Q: How does a binder grip a helical surface where exposed leucines and a tyrosine lie among acidic side chains? That is the problem posed by this site on a DUF86 domain-containing protein from Actinomycetaceae.

The target sequence: MAPPTDPRIVAEALNELADTVAYIVSHGRDTFLARSAESELLYLASCQVVIRLHAMIEDLPKELTISWSDLPLGQVRGMRNRLAHGYLDIDEQMLWKTLANDTLPLITAILARIEE

The starting minibinder, 93 residues long: KKLKKFRIIFRIIFRLFLHIAGLLMDAKEDFDEDTKEVVENQLKTVKKMLKAVKKLAKEEGVEDPKFVKKVIAHFEELVKAIEEEIKELEEEN

The two are predicted to dock like this:
């Protein structure tokens, strides 16, 4: 079993992930849902945001995350499982709503918890 | 600037390769069907992203098309290397 990652290293990765989320969201809903090459890249990048967010949470020490029951970590795991297996593609509208409404607040909350 | 956009996109793709490499390193001793499925799906995502980047570069134009083509070619070589690694792990398990 690999040792847990230093939370400060995870925090740096989370800040970089937040920049990626901001980049995606900045294009707006219409661009995200368009059927263009750019839209496809934004969709695929959004899938990777969810997958990497889950991985970053799992890299944190369990003694730190065990008390975070008020954060929607189960929802992140569930969405990651759908994306990683490929059977249950998440539709573009649902993924947009996740990135636009939910993802930055969650990253911000995790970062605040790491600094506690 | 258009080249700055592509550098951001390439950074996202590069981080996906790092994730795949980590999965393969962890699987060296136990490459089961669940891990294989995850790795192959992630690799399929890389291939889709590379195809879309090529299309986007053609549609929008870029300041340095040689740089963009060179980076894409290197990523395509990495895809092939990962495919060979998967085959080797399957033959050893």
């Amino acid at each position: 079993m690999a040792p847990p990652t230093d939370p400060r290293i995870v925090a740096e990765a989370l800040n970089e992930l937040a920049d990626t989320v901001a980049y995606i969201v900045s294009h707006g809903r219409d661009t995200f849902l368009a059927r263009s090459a750019e839209s496809e890249l934004l969709y695929l990048a959004s899938c990777q945001v969810v997958i990497r967010l889950h991985a970053m949470i799992e890299d944190l020490p369990k003694e730190l995350t065990i008390s975070w029951s008020d954060l929607p970590l189960g929802q992140v795991r569930g969405m990651r499982n759908r994306l990683a297996h490929g059977y249950l593609d998440i539709d573009e509208q649902m993924l947009w709503k996740t990135l636009a409404n939910d993802t930055l607040p969650l990253i911000t909350a995790i970062l605040a918890r790491i600094e506690e | 600037k258009k080249l700055k956009k592509f550098r951001i996109i390439f950074r996202i793709i590069f981080r996906l390769f790092l994730h795949i490499a980590g999965l393969l390193m962890d699987a060296k001793e136990d490459f089961d069907e669940d891990t294989k499925e995850v790795v192959e799906n992630q690799l399929k995502t890389v291939k889709k992203m590379l195809k879309a980047v090529k299309k986007l570069a053609k549609e929008e134009g870029v300041e340095d098309p040689k740089f963009v083509k060179k980076v894409i070619a290197h990523f395509e070589e990495l895809v092939k290397a990962i495919e060979e690694e998967i085959k080797e792990l399957e033959e050893e398990n």

A: In principle, it covers the nonpolar groups while leaving the charges water or a partner. Here, two binder helices face the site. Every structure and effect on binding that follows is a computed prediction, not a measurement.

Q: The first step is K48D, at a binder lysine resting against target L44. How does it compare with the start?

A: It probably underperforms, and no reliable binding arrangement emerges. Aspartate may be too short to cover L44, and it brings negative charge near target E40.

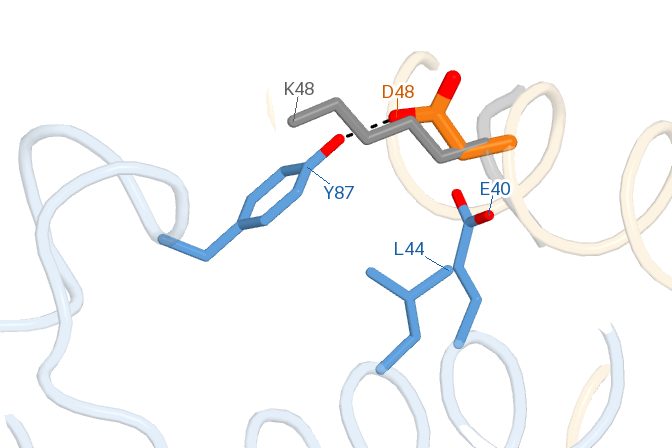
K48D near target E40, L44 and Y87, with the old side chain gray, the new one orange and target residues blue. Only one of the repeated predictions is pictured each time, with dashes for its possible hydrogen bonds; only those that persist from model to model count as bonds in the text.

Q: Binder E37 grazes target A84 and H85, and binder A52 touches target L41. Would E37Q/A52E improve the design?

A: No, a setback is predicted, with the binder's placement uncertain. Glutamate may sit poorly between target L41 and E40, though either mutation could be responsible.

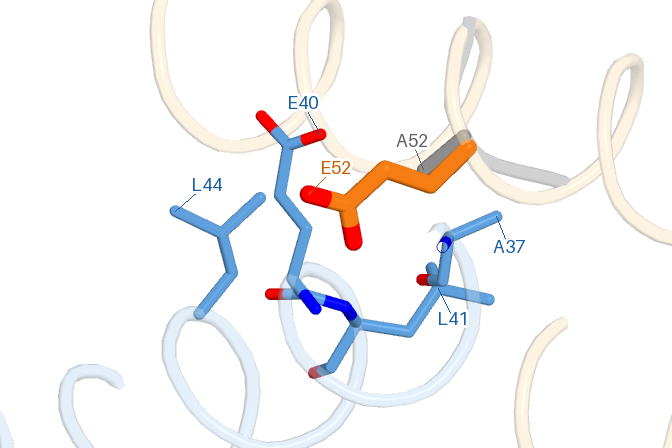
A52E, overlaid on the earlier pose, with target A37, E40, L41 and L44.

Q: Binder K5 forms a salt bridge with target E38. Can K5V be regarded as beneficial?

A: No, it is predicted to be inconsequential, so K5 stays. Valine meets target Y23 instead, and binder R11 pairs with target E16, while binder Q42 loses its hydrogen bond to target Q48. Gains and losses may cancel.

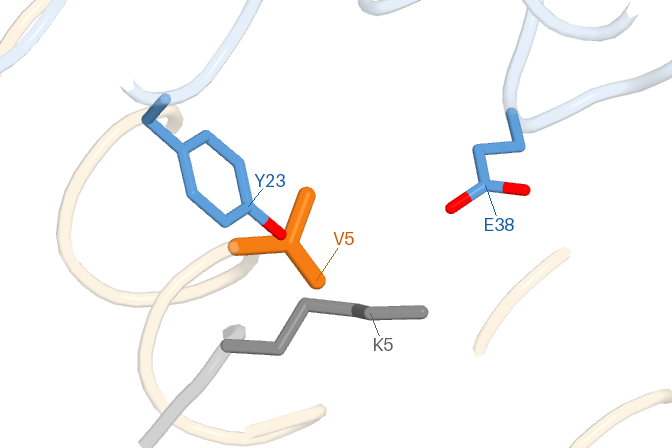
K5V with target Y23 and E38.

Q: Binder I8 lies against target Y23, and I12 against target T20 and A45. Is I8L/I12E likely to strengthen binding?

A: No, it is expected to weaken binding greatly, leaving no dependable pose. Burying a charge at position 12 is a plausible cause, but this step cannot separate the two mutations.

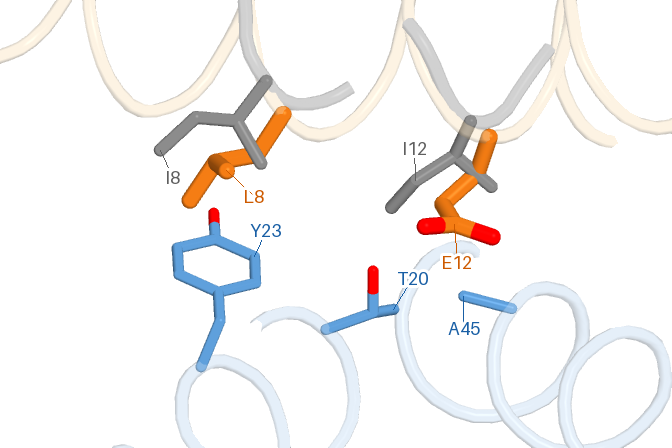
I8L/I12E, overlaid on the earlier pose, with target T20, Y23 and A45.

Q: Binder A52 touches target L41, while E60 sits near the like charge of target E38. Does A52V/E60N reduce binding?

A: Yes, predicted binding falls, and the contacts are uncertain. Valine branches close to the backbone and may fit this helix poorly, but E60N could also contribute.

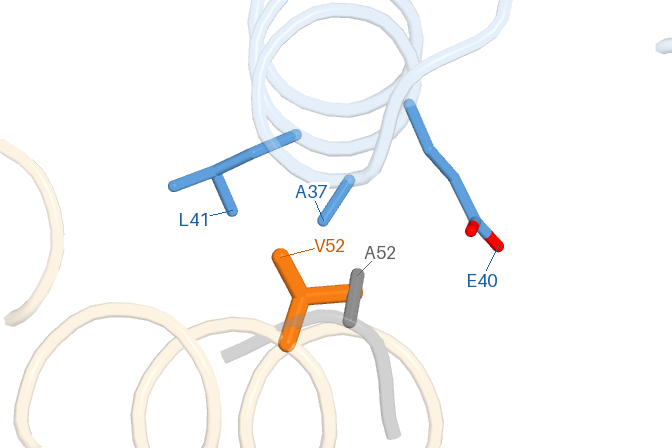
A52V with target A37, E40 and L41.

Q: Binder M49 covers target L41 and L44. How does M49V compare with the start?

A: It probably underperforms by a wide margin, with no clear docking position. Valine presumably lacks the reach to span both leucines.

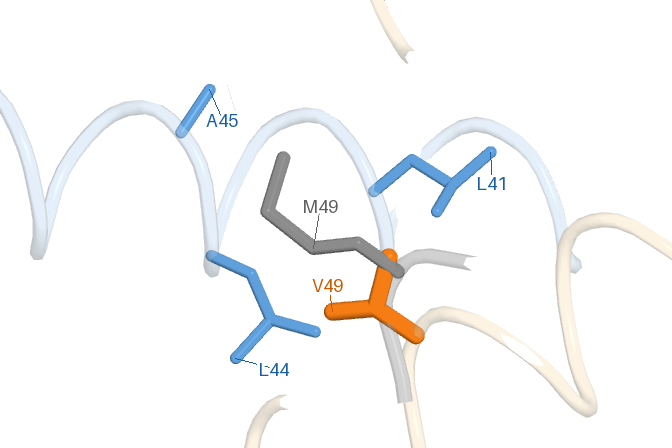
M49V with target L41, L44 and A45.

Q: Binder V38 only brushes target A84, and A52 still touches target L41. Would V38S/A52L be an improvement?

A: Yes, an improvement is predicted, and this becomes the best design so far. L52 reaches target A37, E40 and L41, while S38 makes no lasting contact. The binder shifts, pairing its R11 with target E16 and losing hydrogen bonds to target A84 and Q48. Leucine's broader coverage seems the likelier cause, though it is not isolated.

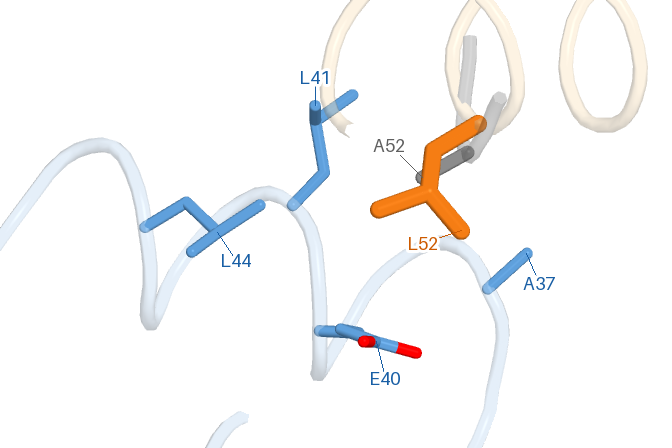
A52L with target A37, E40, L41 and L44.

Q: In that design, binder K48 rests on target L44. Can K48R be considered beneficial?

A: Yes, the predicted benefit is large, and R48 is carried forward. It keeps the L44 contact and adds a salt bridge to target E40. Arginine's long stem and broad positive tip probably serve both neighbors, which also fits aspartate's poor showing.

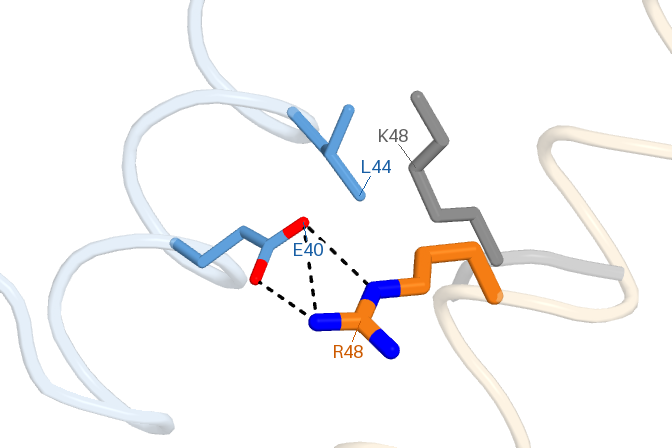
K48R with target E40 and L44.

Q: Binder V53 also touches target L41. Is V53A likely to strengthen binding?

A: No, modelled binding weakens sharply, and the pose becomes unreliable. Removing two methyl groups may leave a gap beside L41.

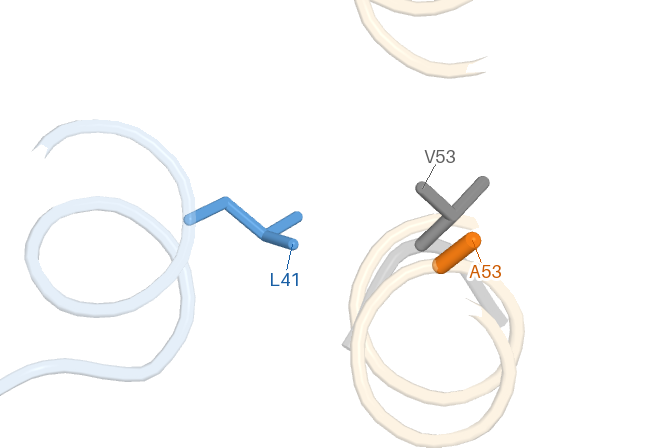
V53A with target L41.

Q: Binder R11 pairs with target E16, and R48 engages target E40 and L44. Does R11Y/R48N reduce binding?

A: Yes, a large reduction is predicted, with no trustworthy arrangement. Neither neutral replacement can form a salt bridge, which probably matters, though each mutation's share is unknown.

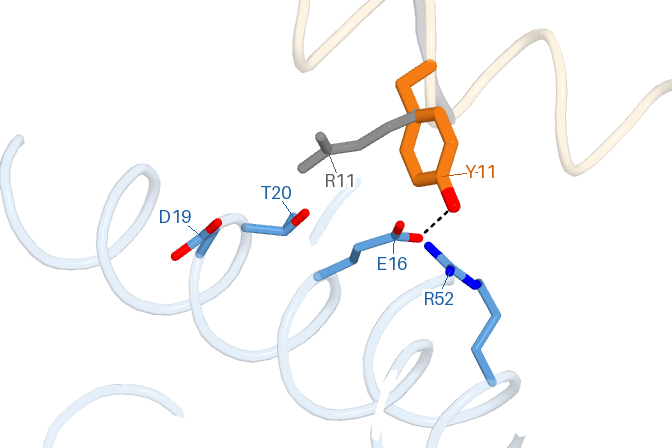
R11Y with target E16, D19, T20 and R52.

Q: Binder L56 sits against target A37 and E38. How does L56M compare with the best design so far?

A: It probably underperforms badly. Methionine keeps both contacts and adds target L41, so the contacts do not explain the loss.

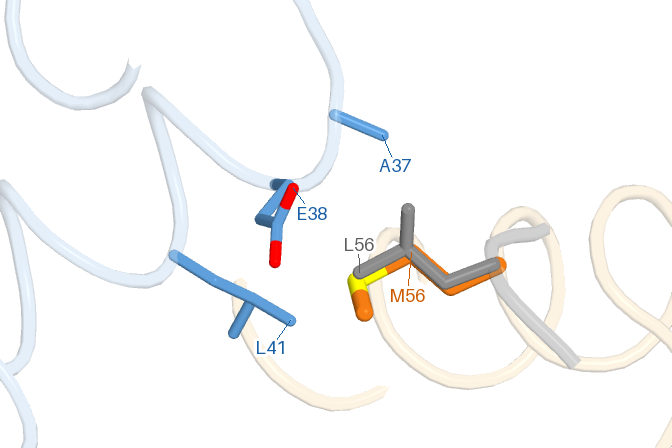
L56M with target A37, E38 and L41.

Q: Binder M49 still spans target L41 and L44. With S38, R48 and L52 in place, would M49V be an improvement?

A: No, it is again a major predicted setback without a settled pose. The new neighbors apparently cannot make up for methionine's reach.

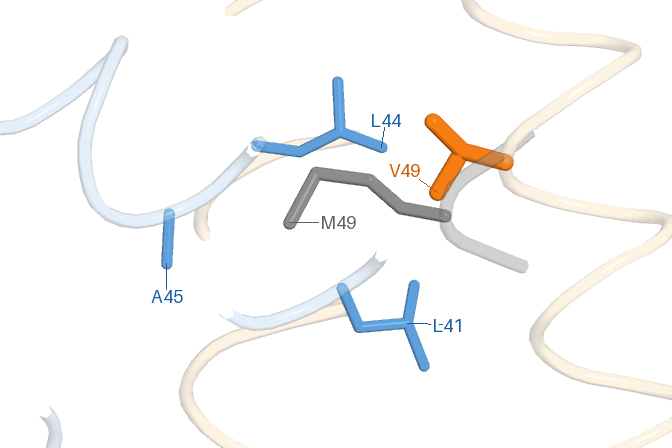
M49V with target L41, L44 and A45.

Q: Binder L16 leans on target Q48. Can L16F be regarded as beneficial?

A: No, it is predicted to be highly detrimental. Phenylalanine still meets Q48, and the second helix gains some contact, but binder I8, R11 and I12 lose packing against target T20, E16 and Q48, respectively. The bulky ring may unseat the first helix.

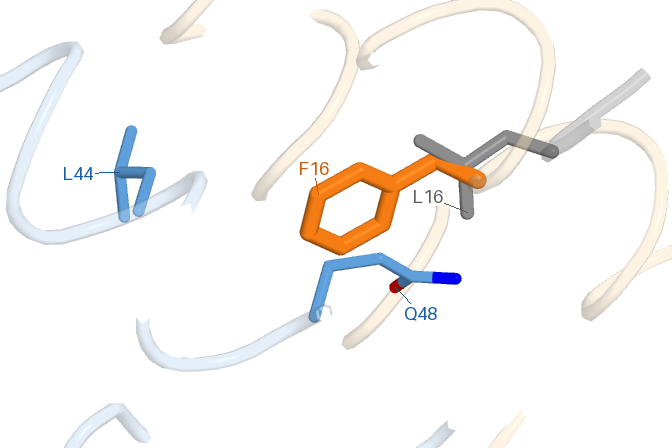
L16F with target L44 and Q48.

Q: Binder I8 touches target T20 and Y23, while R15 pairs with target E16 and lies against the positive target R52. Is I8L/R15K likely to strengthen binding?

A: No, computed binding is far weaker. Lysine keeps arginine's partners, but L8 loses target T20 and binder L56 loses target A37. Side-chain shape may matter at either mutated position.

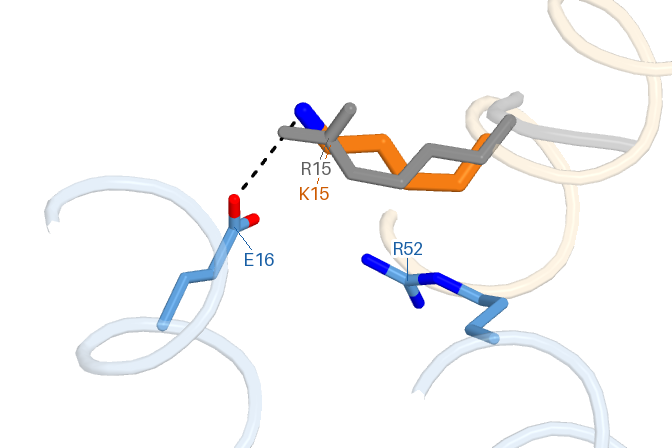
R15K with target E16 and R52.

Q: Binder I12 now contacts target A45 and Q48. Does I12T reduce binding?

A: No, predicted binding holds, and without a gain I12 stays. Threonine keeps Q48 but loses A45, which binder M49 picks up, and binder R11 hydrogen-bonds to the backbone of target E16. These changes may offset one another.

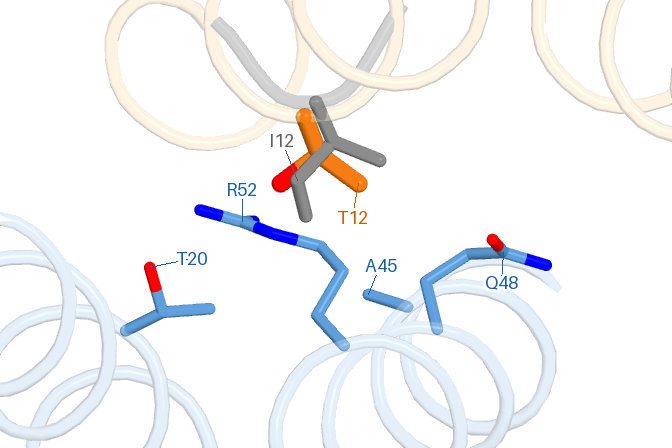
I12T with target T20, A45, Q48 and R52.

Q: Binder L52 covers target A37, E40 and L41. How does L52K compare with the best design so far?

A: It probably falls far short, and its placement is unresolved. Despite the nearby acid, this position seems to need nonpolar packing more than a positive charge.

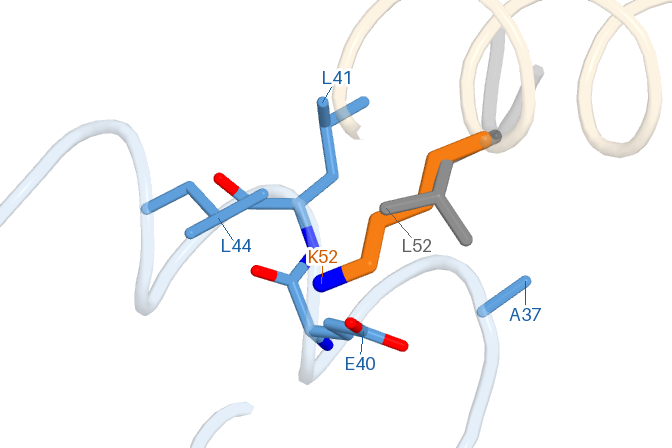
L52K, overlaid on the earlier pose, with target A37, E40, L41 and L44.

Q: Back at binder I12, against target A45 and Q48, would I12V improve the design?

A: Yes, an improvement is predicted, and V12 is kept. Valine holds both contacts while binder M49 also reaches A45. A smaller side chain may let the helices settle, and valine stays nonpolar where the similarly sized threonine does not.

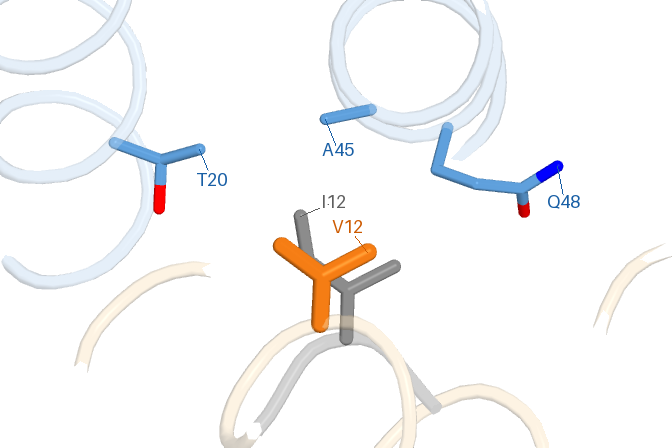
I12V with target T20, A45 and Q48.

Q: Binder T45 makes only glancing contact with target Q48 and Y87. Can T45S be counted as beneficial?

A: No, it is predicted to be detrimental, although serine hydrogen-bonds to Y87 and binder R48 adds packing against target E40. The contacts leave this loss unexplained.

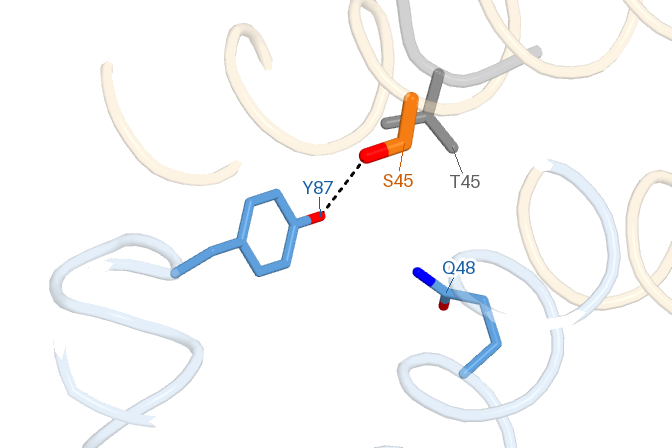
T45S with target Q48 and Y87.

Q: Binder L56 still meets target A37 and E38. With V12 present, is L56M likely to strengthen binding?

A: No, it is expected to weaken it. Methionine again reaches target L41, and this time binder I9 loses that contact. Crowding is possible, but the earlier L56M loses ground without displacing I9.

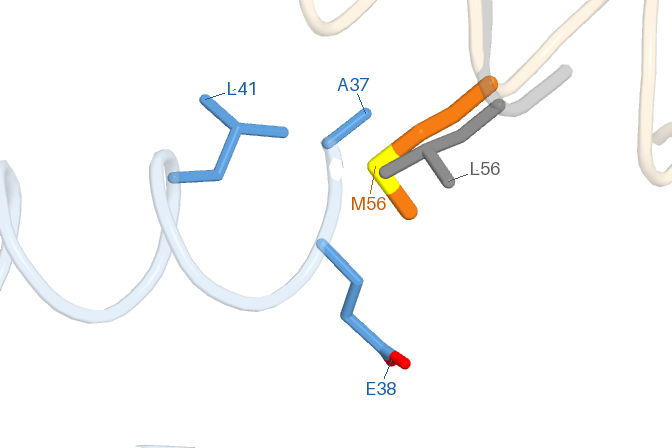
L56M with target A37, E38 and L41.

Q: Which design is best overall?

A: The one carrying I12V/V38S/K48R/A52L, which has a confidently modelled interface and is predicted to bind far better than the start.

Its sequence: KKLKKFRIIFRVIFRLFLHIAGLLMDAKEDFDEDTKESVENQLKTVKRMLKLVKKLAKEEGVEDPKFVKKVIAHFEELVKAIEEEIKELEEEN

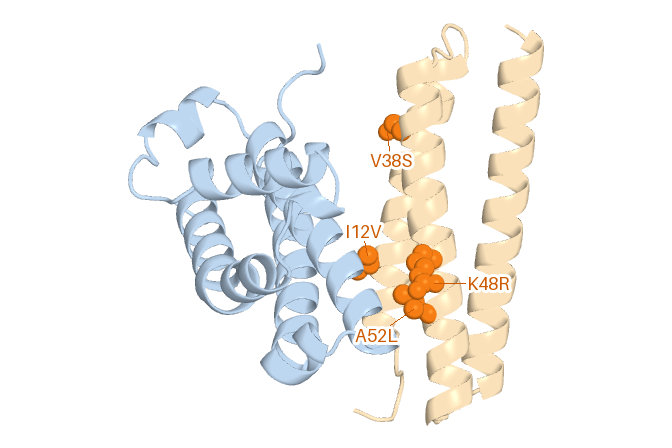
The final complex, with the target pale blue, the binder pale orange and side chains that differ from the start as orange spheres.

Q: What does this target want from a binder?

A: The predictions favor a nonpolar cluster around target L41, built from binder I9, M49, L52 and V53, with L56 alongside on target A37 and E38. They prefer methionine's reach at 49, leucine at 52 and 56, and valine over alanine at 53. On the first helix, I8 covers target T20 and Y23, position 12 does best with a small nonpolar valine, and 16 prefers leucine to phenylalanine.

Around that core, they favor arginines facing acids: binder R48 with target E40 most clearly, R11 with target E16 and D19, and R15 with target E16. The evidence for positions 8, 11 and 15 comes only from paired mutations.

They disfavor shortening 49 or 53, a charge at 52, an acid at 48 and probably at 12, and serine at 45. An added contact or hydrogen bond does not by itself mean better predicted binding.